Substitutions in a minibinder against a nuclear transport factor 2 family protein

An arginine on a strand marked one edge of the site examined here, on a nuclear transport factor 2 family protein from Rhodobacterales. Nearby ran a helix bearing both aliphatic and charged side chains.

Target sequence: MTQDQTDPLLVTLLTLERQVWEALRRGDAAADAALLSADFLGVYPSGFAGRADHAEQLEDGPSVAGYRLTEARCLPVGEAHAMLCYRAEYRRPGQAEEEAMYVSSLWQREAAGWRNIFSQDTPVSDAVLP

Starting minibinder, 76 residues: GIVILDFPNGFLALSPTRAYFSDGNGPREIPKEEALRRIEELRETASRAELEAYYERAKAAGVPPEFVEALRRLLQ

Co-folded model of the target and the binder:
Amino acid sequence: MTQDQTDPLLVTLLTLERQVWEALRRGDAAADAALLSADFLGVYPSGFAGRADHAEQLEDGPSVAGYRLTEARCLPVGEAHAMLCYRAEYRRPGQAEEEAMYVSSLWQREAAGWRNIFSQDTPVSDAVLP
Amino acid sequence: GIVILDFPNGFLALSPTRAYFSDGNGPREIPKEEALRRIEELRETASRAELEAYYERAKAAGVPPEFVEALRRLLQ
Repeated sequence: MTQDQTDPLLVTLLTLERQVWEALRRGDAAADAALLSADFLGVYPSGFAGRADHAEQLEDGPSVAGYRLTEARCLPVGEAHAMLCYRAEYRRPGQAEEEAMYVSSLWQREAAGWRNIFSQDTPVSDAVLP
Repeated sequence: GIVILDFPNGFLALSPTRAYFSDGNGPREIPKEEALRRIEELRETASRAELEAYYERAKAAGVPPEFVEALRRLLQ
């Protein structure tokens, strides 16, 4: 019973996460911002970013040329939040080499659906866990 | 567990008890027969490396045997 209730949540969150990646691929700043909370916090190798910063990366066009999201799992955090974690493989525009990272995205349940309130990129590394 | 099978416009999600297809309009639960039909469509859209990974993940996820078998047949 508990496992069955987790399946719809993972599918829902992964669908929403792919909509964010599609906005990045199309360069659609409005679609990107619409999926993020006004309080959104992004944690990236370049530093912290809010919703406006995240959408503004698309003002000059797409930020990715293609992507695959694999190894997805989710962790419910109470009834109003859930963390989605996955591996992203992607290419930047004009770049032949694929890159990879692990992503953690916290989604918040709202009356009209879900909003992304936190995202963190974890670069792929040879380092082992401490 | 759950296994995700990628499609050009969405994904198929399989668990021990349910199957979902998700596209730009959001996820929907689908019957077993539709899930099997979608698995067959992977013949046209998935690489052999992807099919091998899907097969191994489907076994590990404990999905119904007919889905595992459908993936195995795509590798033949």

All structures were computed, and every judgement of binding came from a predicted score for the interface, not from measurement. Each variant was compared with the parent, meaning the best design up to that point.

The first variant, Arg18Lys + Glu50Asp, was superior by the score and became the parent. The starting design had no reliable placement on the target, whereas Asp50, in the binder's second helix, now formed a salt bridge with target Arg68. Binder Lys18, in a loop, made no lasting contact. The shorter acid may have helped fix the orientation, although neither substitution was tested alone.

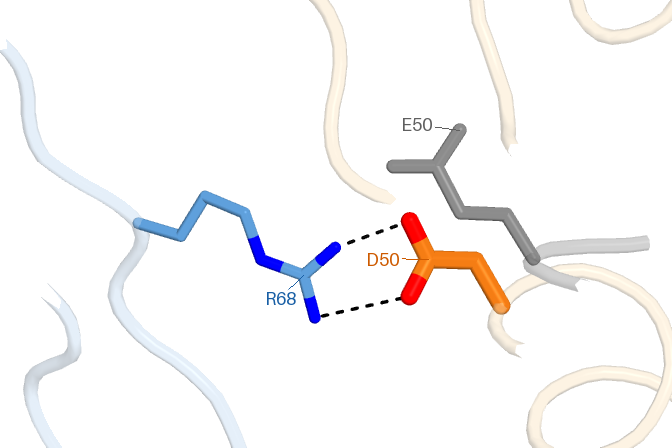
Glu50Asp beside target Arg68, with the old side chain in gray, the new one in orange and the target residue in blue. Only one of the repeated predictions is pictured each time, with dashes for its possible hydrogen bonds; a bond that most other predictions lack is treated as absent in the text.

Ile2Phe + Pro27Leu gave a large predicted loss. In the parent, loop residue Ile2 lay against target Leu10, and Pro27, in the fourth strand, against target Val11 and Thr15. The variant could not be placed with confidence, perhaps because these nonpolar contacts had little room for extra bulk.

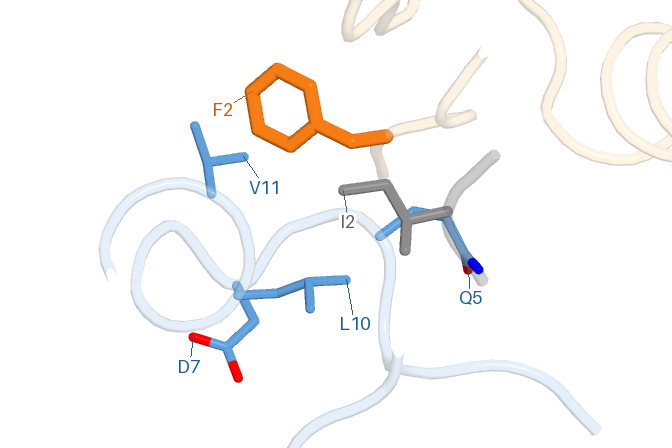
Ile2Phe with target Gln5, Asp7, Leu10 and Val11.

Phe11Tyr + Thr17Asp + Tyr20Glu was predicted to be very harmful. The binder's strand residue Phe11 had covered target Val11, Leu14 and Arg18, its Tyr20 had rested on target Asp7 and Val11, and its Thr17 had hydrogen-bonded to target Asp4. No dependable pose remained, and repulsion between the new acids and those aspartates was one plausible cause.

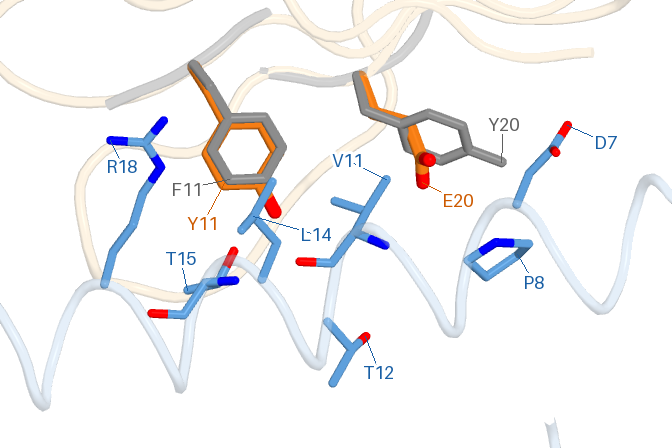
Phe11Tyr and Tyr20Glu overlaid on the parent's pose, near target Asp7, Val11, Leu14 and Arg18.

Gly1Leu + Thr17Lys was predicted to be harmless but of no clear benefit, so the parent stayed. In the binder's loops, Leu1 grazed target Gln3 and Arg73 where glycine had made no stable contact, and Lys17 only brushed target Asp4 in place of the hydrogen bond. The Asp50 salt bridge was also lost. Two additions may have compensated: a backbone hydrogen bond from binder Gly10 to target Arg18, and packing of binder Arg57 against target Thr70.

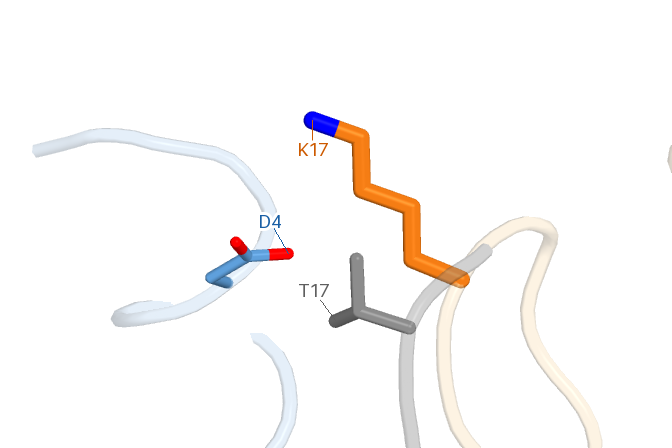
Thr17Lys beside target Asp4.

Ser15Arg + Arg57Lys was far inferior by the score, with no settled binding mode. Loop residue Ser15 had hydrogen-bonded to target Asp7, while helical Arg57 had only skimmed target Glu71. Arginine can pair with aspartate, but it may have been too long for a spacing that suited serine.

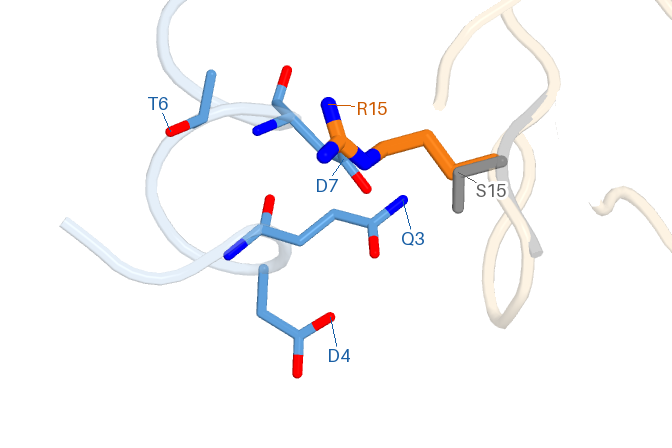
Ser15Arg overlaid on the parent's pose, with target Gln3, Asp4, Thr6 and Asp7.

Asp6Glu + Gly10Pro was predicted to destabilize the complex severely. Both strand positions had lightly touched target Arg18, and Asp6 also target Arg68. Such slight contacts did not explain why the pose became uncertain; proline, lacking a backbone amide hydrogen, may have disturbed the binder's own sheet.

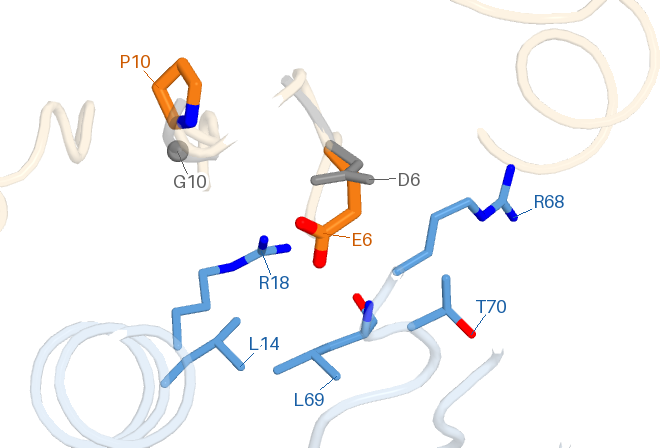
Asp6Glu and Gly10Pro overlaid on the parent's pose, near target Leu14, Arg18 and Arg68.

A large predicted loss also followed Ile2Pro + Asp6Tyr, for which no credible pose emerged. The pair removed the isoleucine resting on target Leu10 and replaced a small acid near target Arg18 and Arg68 with a bulky neutral ring. Either change could have been responsible.

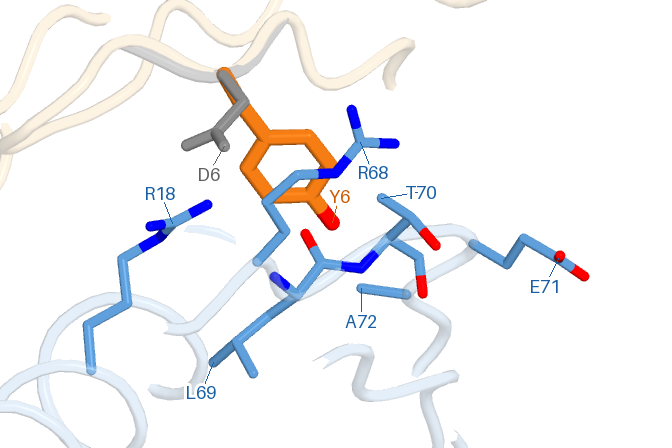
Asp6Tyr overlaid on the parent's pose, near target Arg18, Arg68, Leu69 and Thr70.

Lys18Arg + Tyr20Trp produced a predicted gain and was carried forward. The restored binder Arg18 hydrogen-bonded to the backbone of target Asp4, where lysine had found no steady partner. In the third strand, Trp20 lay against target Pro8 and Val11, whereas tyrosine had met Asp7 and Val11. The broader ring and the new bond together may have outweighed the loss of the hydrogen bonds from binder Ser15 and Thr17.

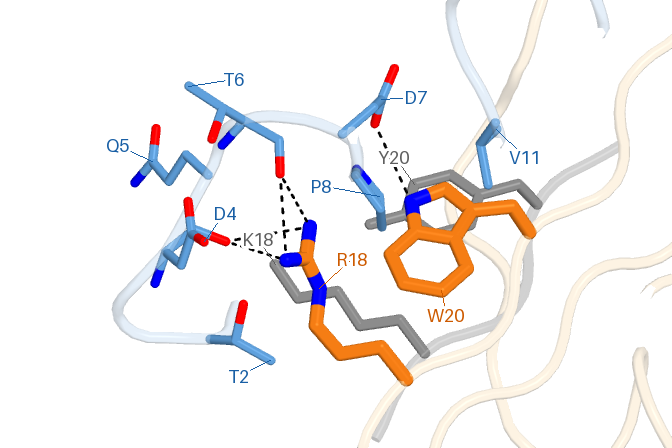
Tyr20Trp and Lys18Arg near target Asp4, Thr6, Asp7, Pro8 and Val11.

Phe7Tyr + Gly24Asn + Pro27Ala was predicted to be helpful and gave the next parent. Loop residue Asn24 packed against target Glu22, where glycine had only grazed target Gln19. Tyr7 touched target Arg18 as faintly as phenylalanine had, Ala27 loosened the contact with target Val11 and Thr15, and binder Ile2 left target Leu10. Asn24 supplied the evident new contact, but its contribution was not isolated.

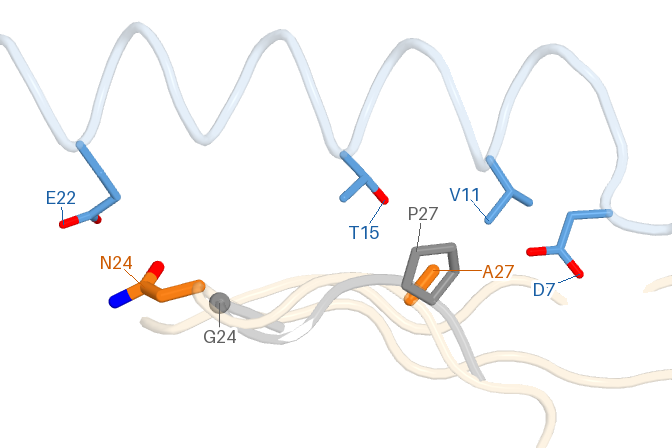
Pro27Ala and Gly24Asn with target Asp7, Val11, Thr15 and Glu22.

Asp6Leu + Arg18Glu was markedly inferior by the score. In the current parent, binder Asp6 formed a salt bridge with target Arg68, and binder Arg18 bonded to the backbone of target Thr6. Leucine cannot pair with a charge and glutamate lacks arginine's hydrogen-bond donors, which may explain why no reliable pose was found.

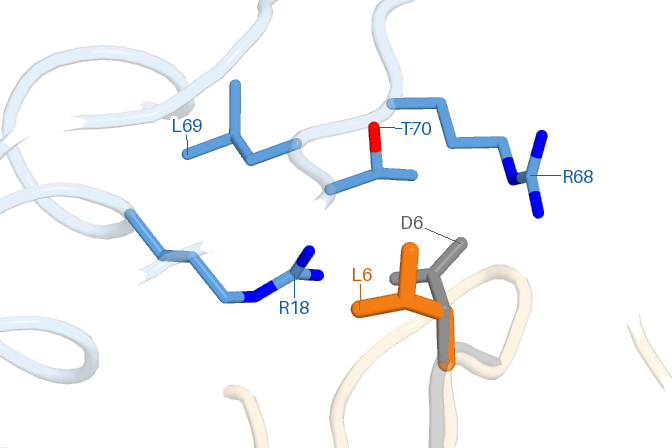
Asp6Leu overlaid on the parent's pose, with target Arg18, Arg68, Leu69 and Thr70.

Asp6Asn + Tyr7Met + Arg18Ile was predicted to destabilize the complex greatly, leaving its geometry uncertain. Tyr7 had made little contact, so the likelier causes were the missing charge opposite target Arg68 and an isoleucine side chain unable to bond to the backbone of target Thr6.

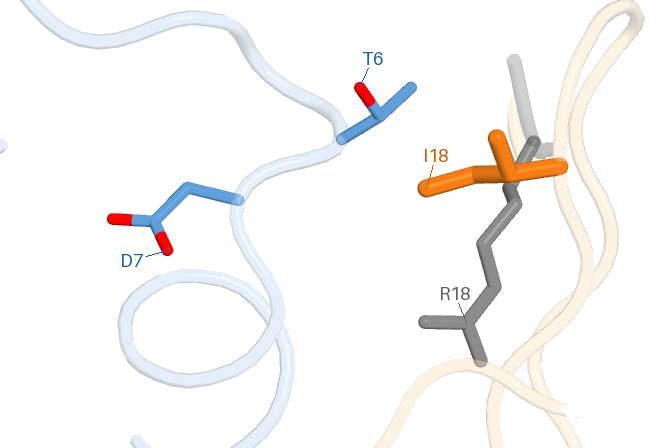
Binder Arg18Ile with target Thr6 and Asp7.

With Gly10Ile + Phe11Met, the predicted loss was large. Met11 kept target Val11 and Leu14 but lacked the ring's packing against target Arg18. The backbone of Ile10 bonded to that arginine, binder Ala27 met target Thr15, and binder Ile2 moved from target Pro8 to Asp7. These contacts apparently did not compensate, as the Asp6 salt bridge and the bond to target Thr6 also disappeared.

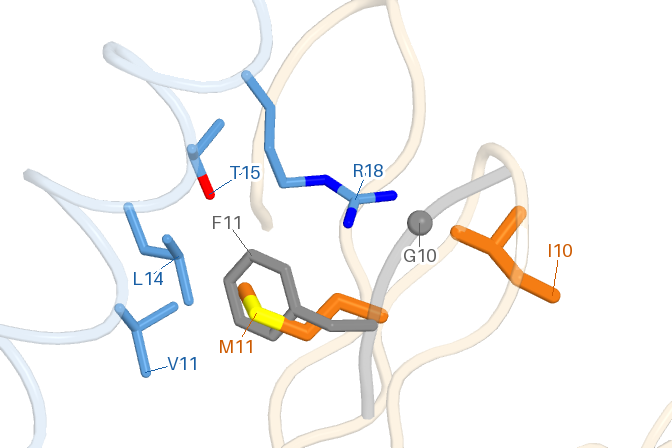
Phe11Met and Gly10Ile with target Val11, Leu14, Thr15 and Arg18.

Phe11Tyr + Tyr54Arg was predicted to be strongly harmful, and the binder had no assured placement. Tyr11 would have brought a hydroxyl toward the nonpolar surface of target Val11 and Leu14. Helical Tyr54 had lightly touched target Arg68, which an arginine there may have repelled.

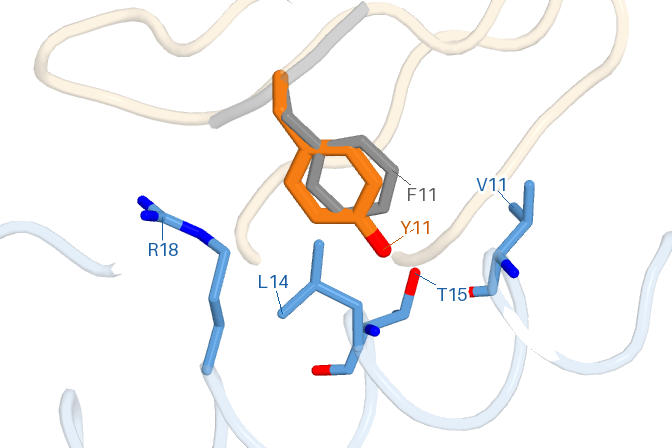
Phe11Tyr overlaid on the parent's pose, with target Val11, Leu14, Thr15 and Arg18.

Asn9Ser + Gly10Met was much inferior by the score. Both original residues had just reached target Arg18, as Met10 still did, while Ser9 gained a hydrogen bond from its loop to target Glu22. The salt bridge from binder Asp6 to target Arg68 was lost, which may have mattered more.

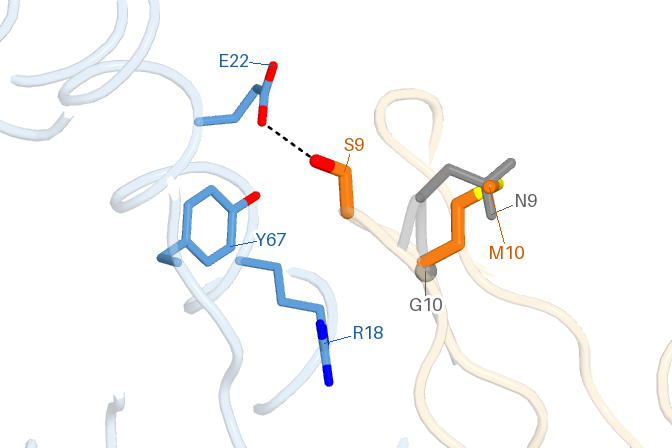
Asn9Ser and Gly10Met with target Arg18, Glu22 and Tyr67.

Ile2Arg + Asp6Thr brought a steep predicted loss and no trustworthy pose. A charged side chain replaced the isoleucine against target Pro8, and a neutral one replaced the acid paired with target Arg68, so both contacts were probably compromised.

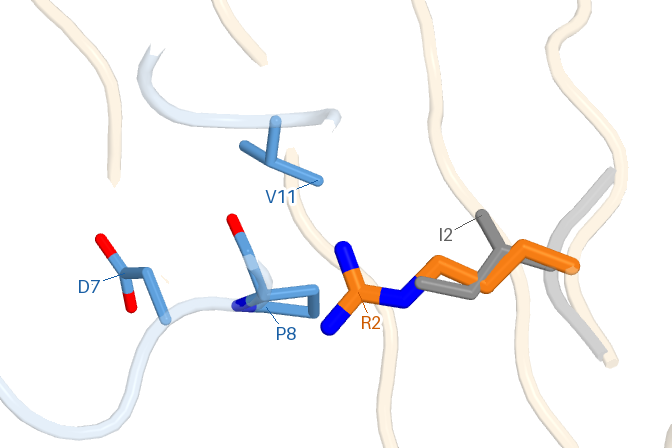
Ile2Arg overlaid on the parent's pose, with target Asp7, Pro8 and Val11.

Asp6Ser + Ala13Gly + Tyr54Leu was predicted to be highly harmful, with the pose unresolved. Ala13 and Tyr54 had made only marginal contact with target Val11 and Arg68, respectively. Serine could not keep the Asp6 salt bridge, and glycine may also have loosened the binder's second strand.

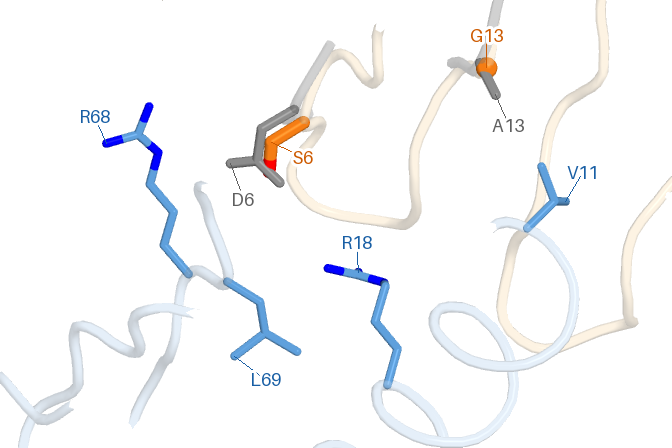
Asp6Ser and Ala13Gly overlaid on the parent's pose, with target Val11, Arg18, Arg68 and Leu69.

Pro8Val + Gly10Asp was far inferior by the score. Asp10 turned a faint contact with target Arg18 into a salt bridge, and loop residue Val8 grazed target Tyr67 and Arg68 instead of Arg18. However, binder Asp6 exchanged its salt bridge for packing against target Thr70, and binder Ser22 and Asn24 lost their contacts with target Thr15 and Glu22. The new charge pair seemed not to repay these losses.

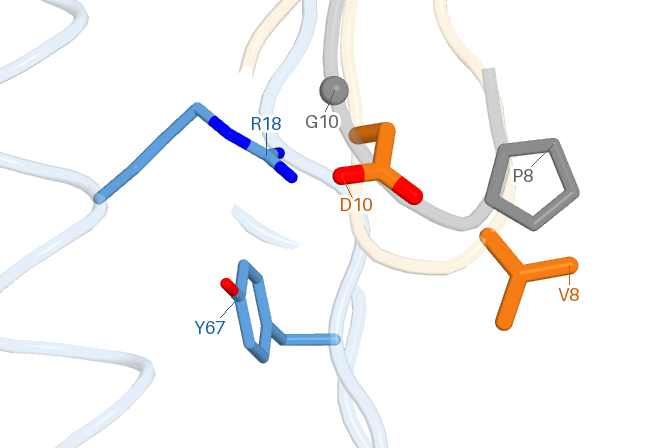
Pro8Val and Gly10Asp with target Arg18 and Tyr67.

The best design, far superior to the start by the score and with a confidently predicted interface, carried Phe7Tyr + Tyr20Trp + Gly24Asn + Pro27Ala + Glu50Asp.

Final sequence: GIVILDYPNGFLALSPTRAWFSDNNGAREIPKEEALRRIEELRETASRADLEAYYERAKAAGVPPEFVEALRRLLQ

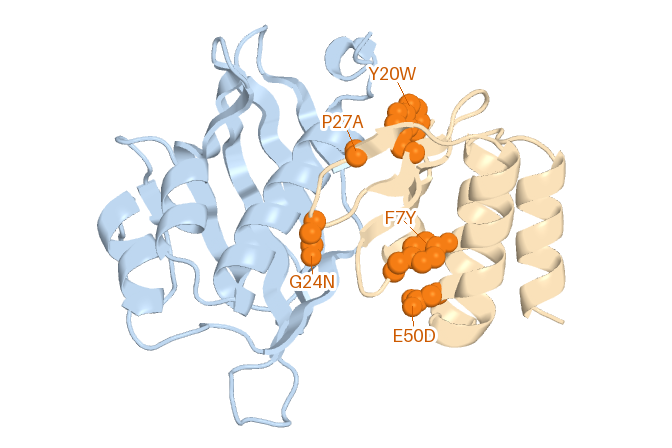
The whole final complex, with the target in pale blue, the binder in pale orange and the side chains that differ from the start as orange spheres.

The predictions favored a nonpolar center, with binder Phe11 on target Val11, Leu14 and Arg18, and binder Trp20 on target Pro8 and Val11, hydrogen-bonding also to target Asp7. Binder Ile4 extended this patch to target Leu10 and Leu14, and binder Ile2 to target Pro8. Around it they favored short acids at binder positions 6 and 50, both paired with target Arg68. Further polar residues completed the rim: binder Arg18 bonded to the backbone of target Thr6, binder Ser22 bonded to target Thr15, and binder Asn24 lay against target Glu22.

The predictions disfavored every variant that replaced binder Ile2, Asp6, Gly10 or Phe11, although each such substitution came with others. They also argued against adding like charges near the target's aspartates or Arg68, and against gaining a new polar contact at the expense of the Asp6 salt bridge.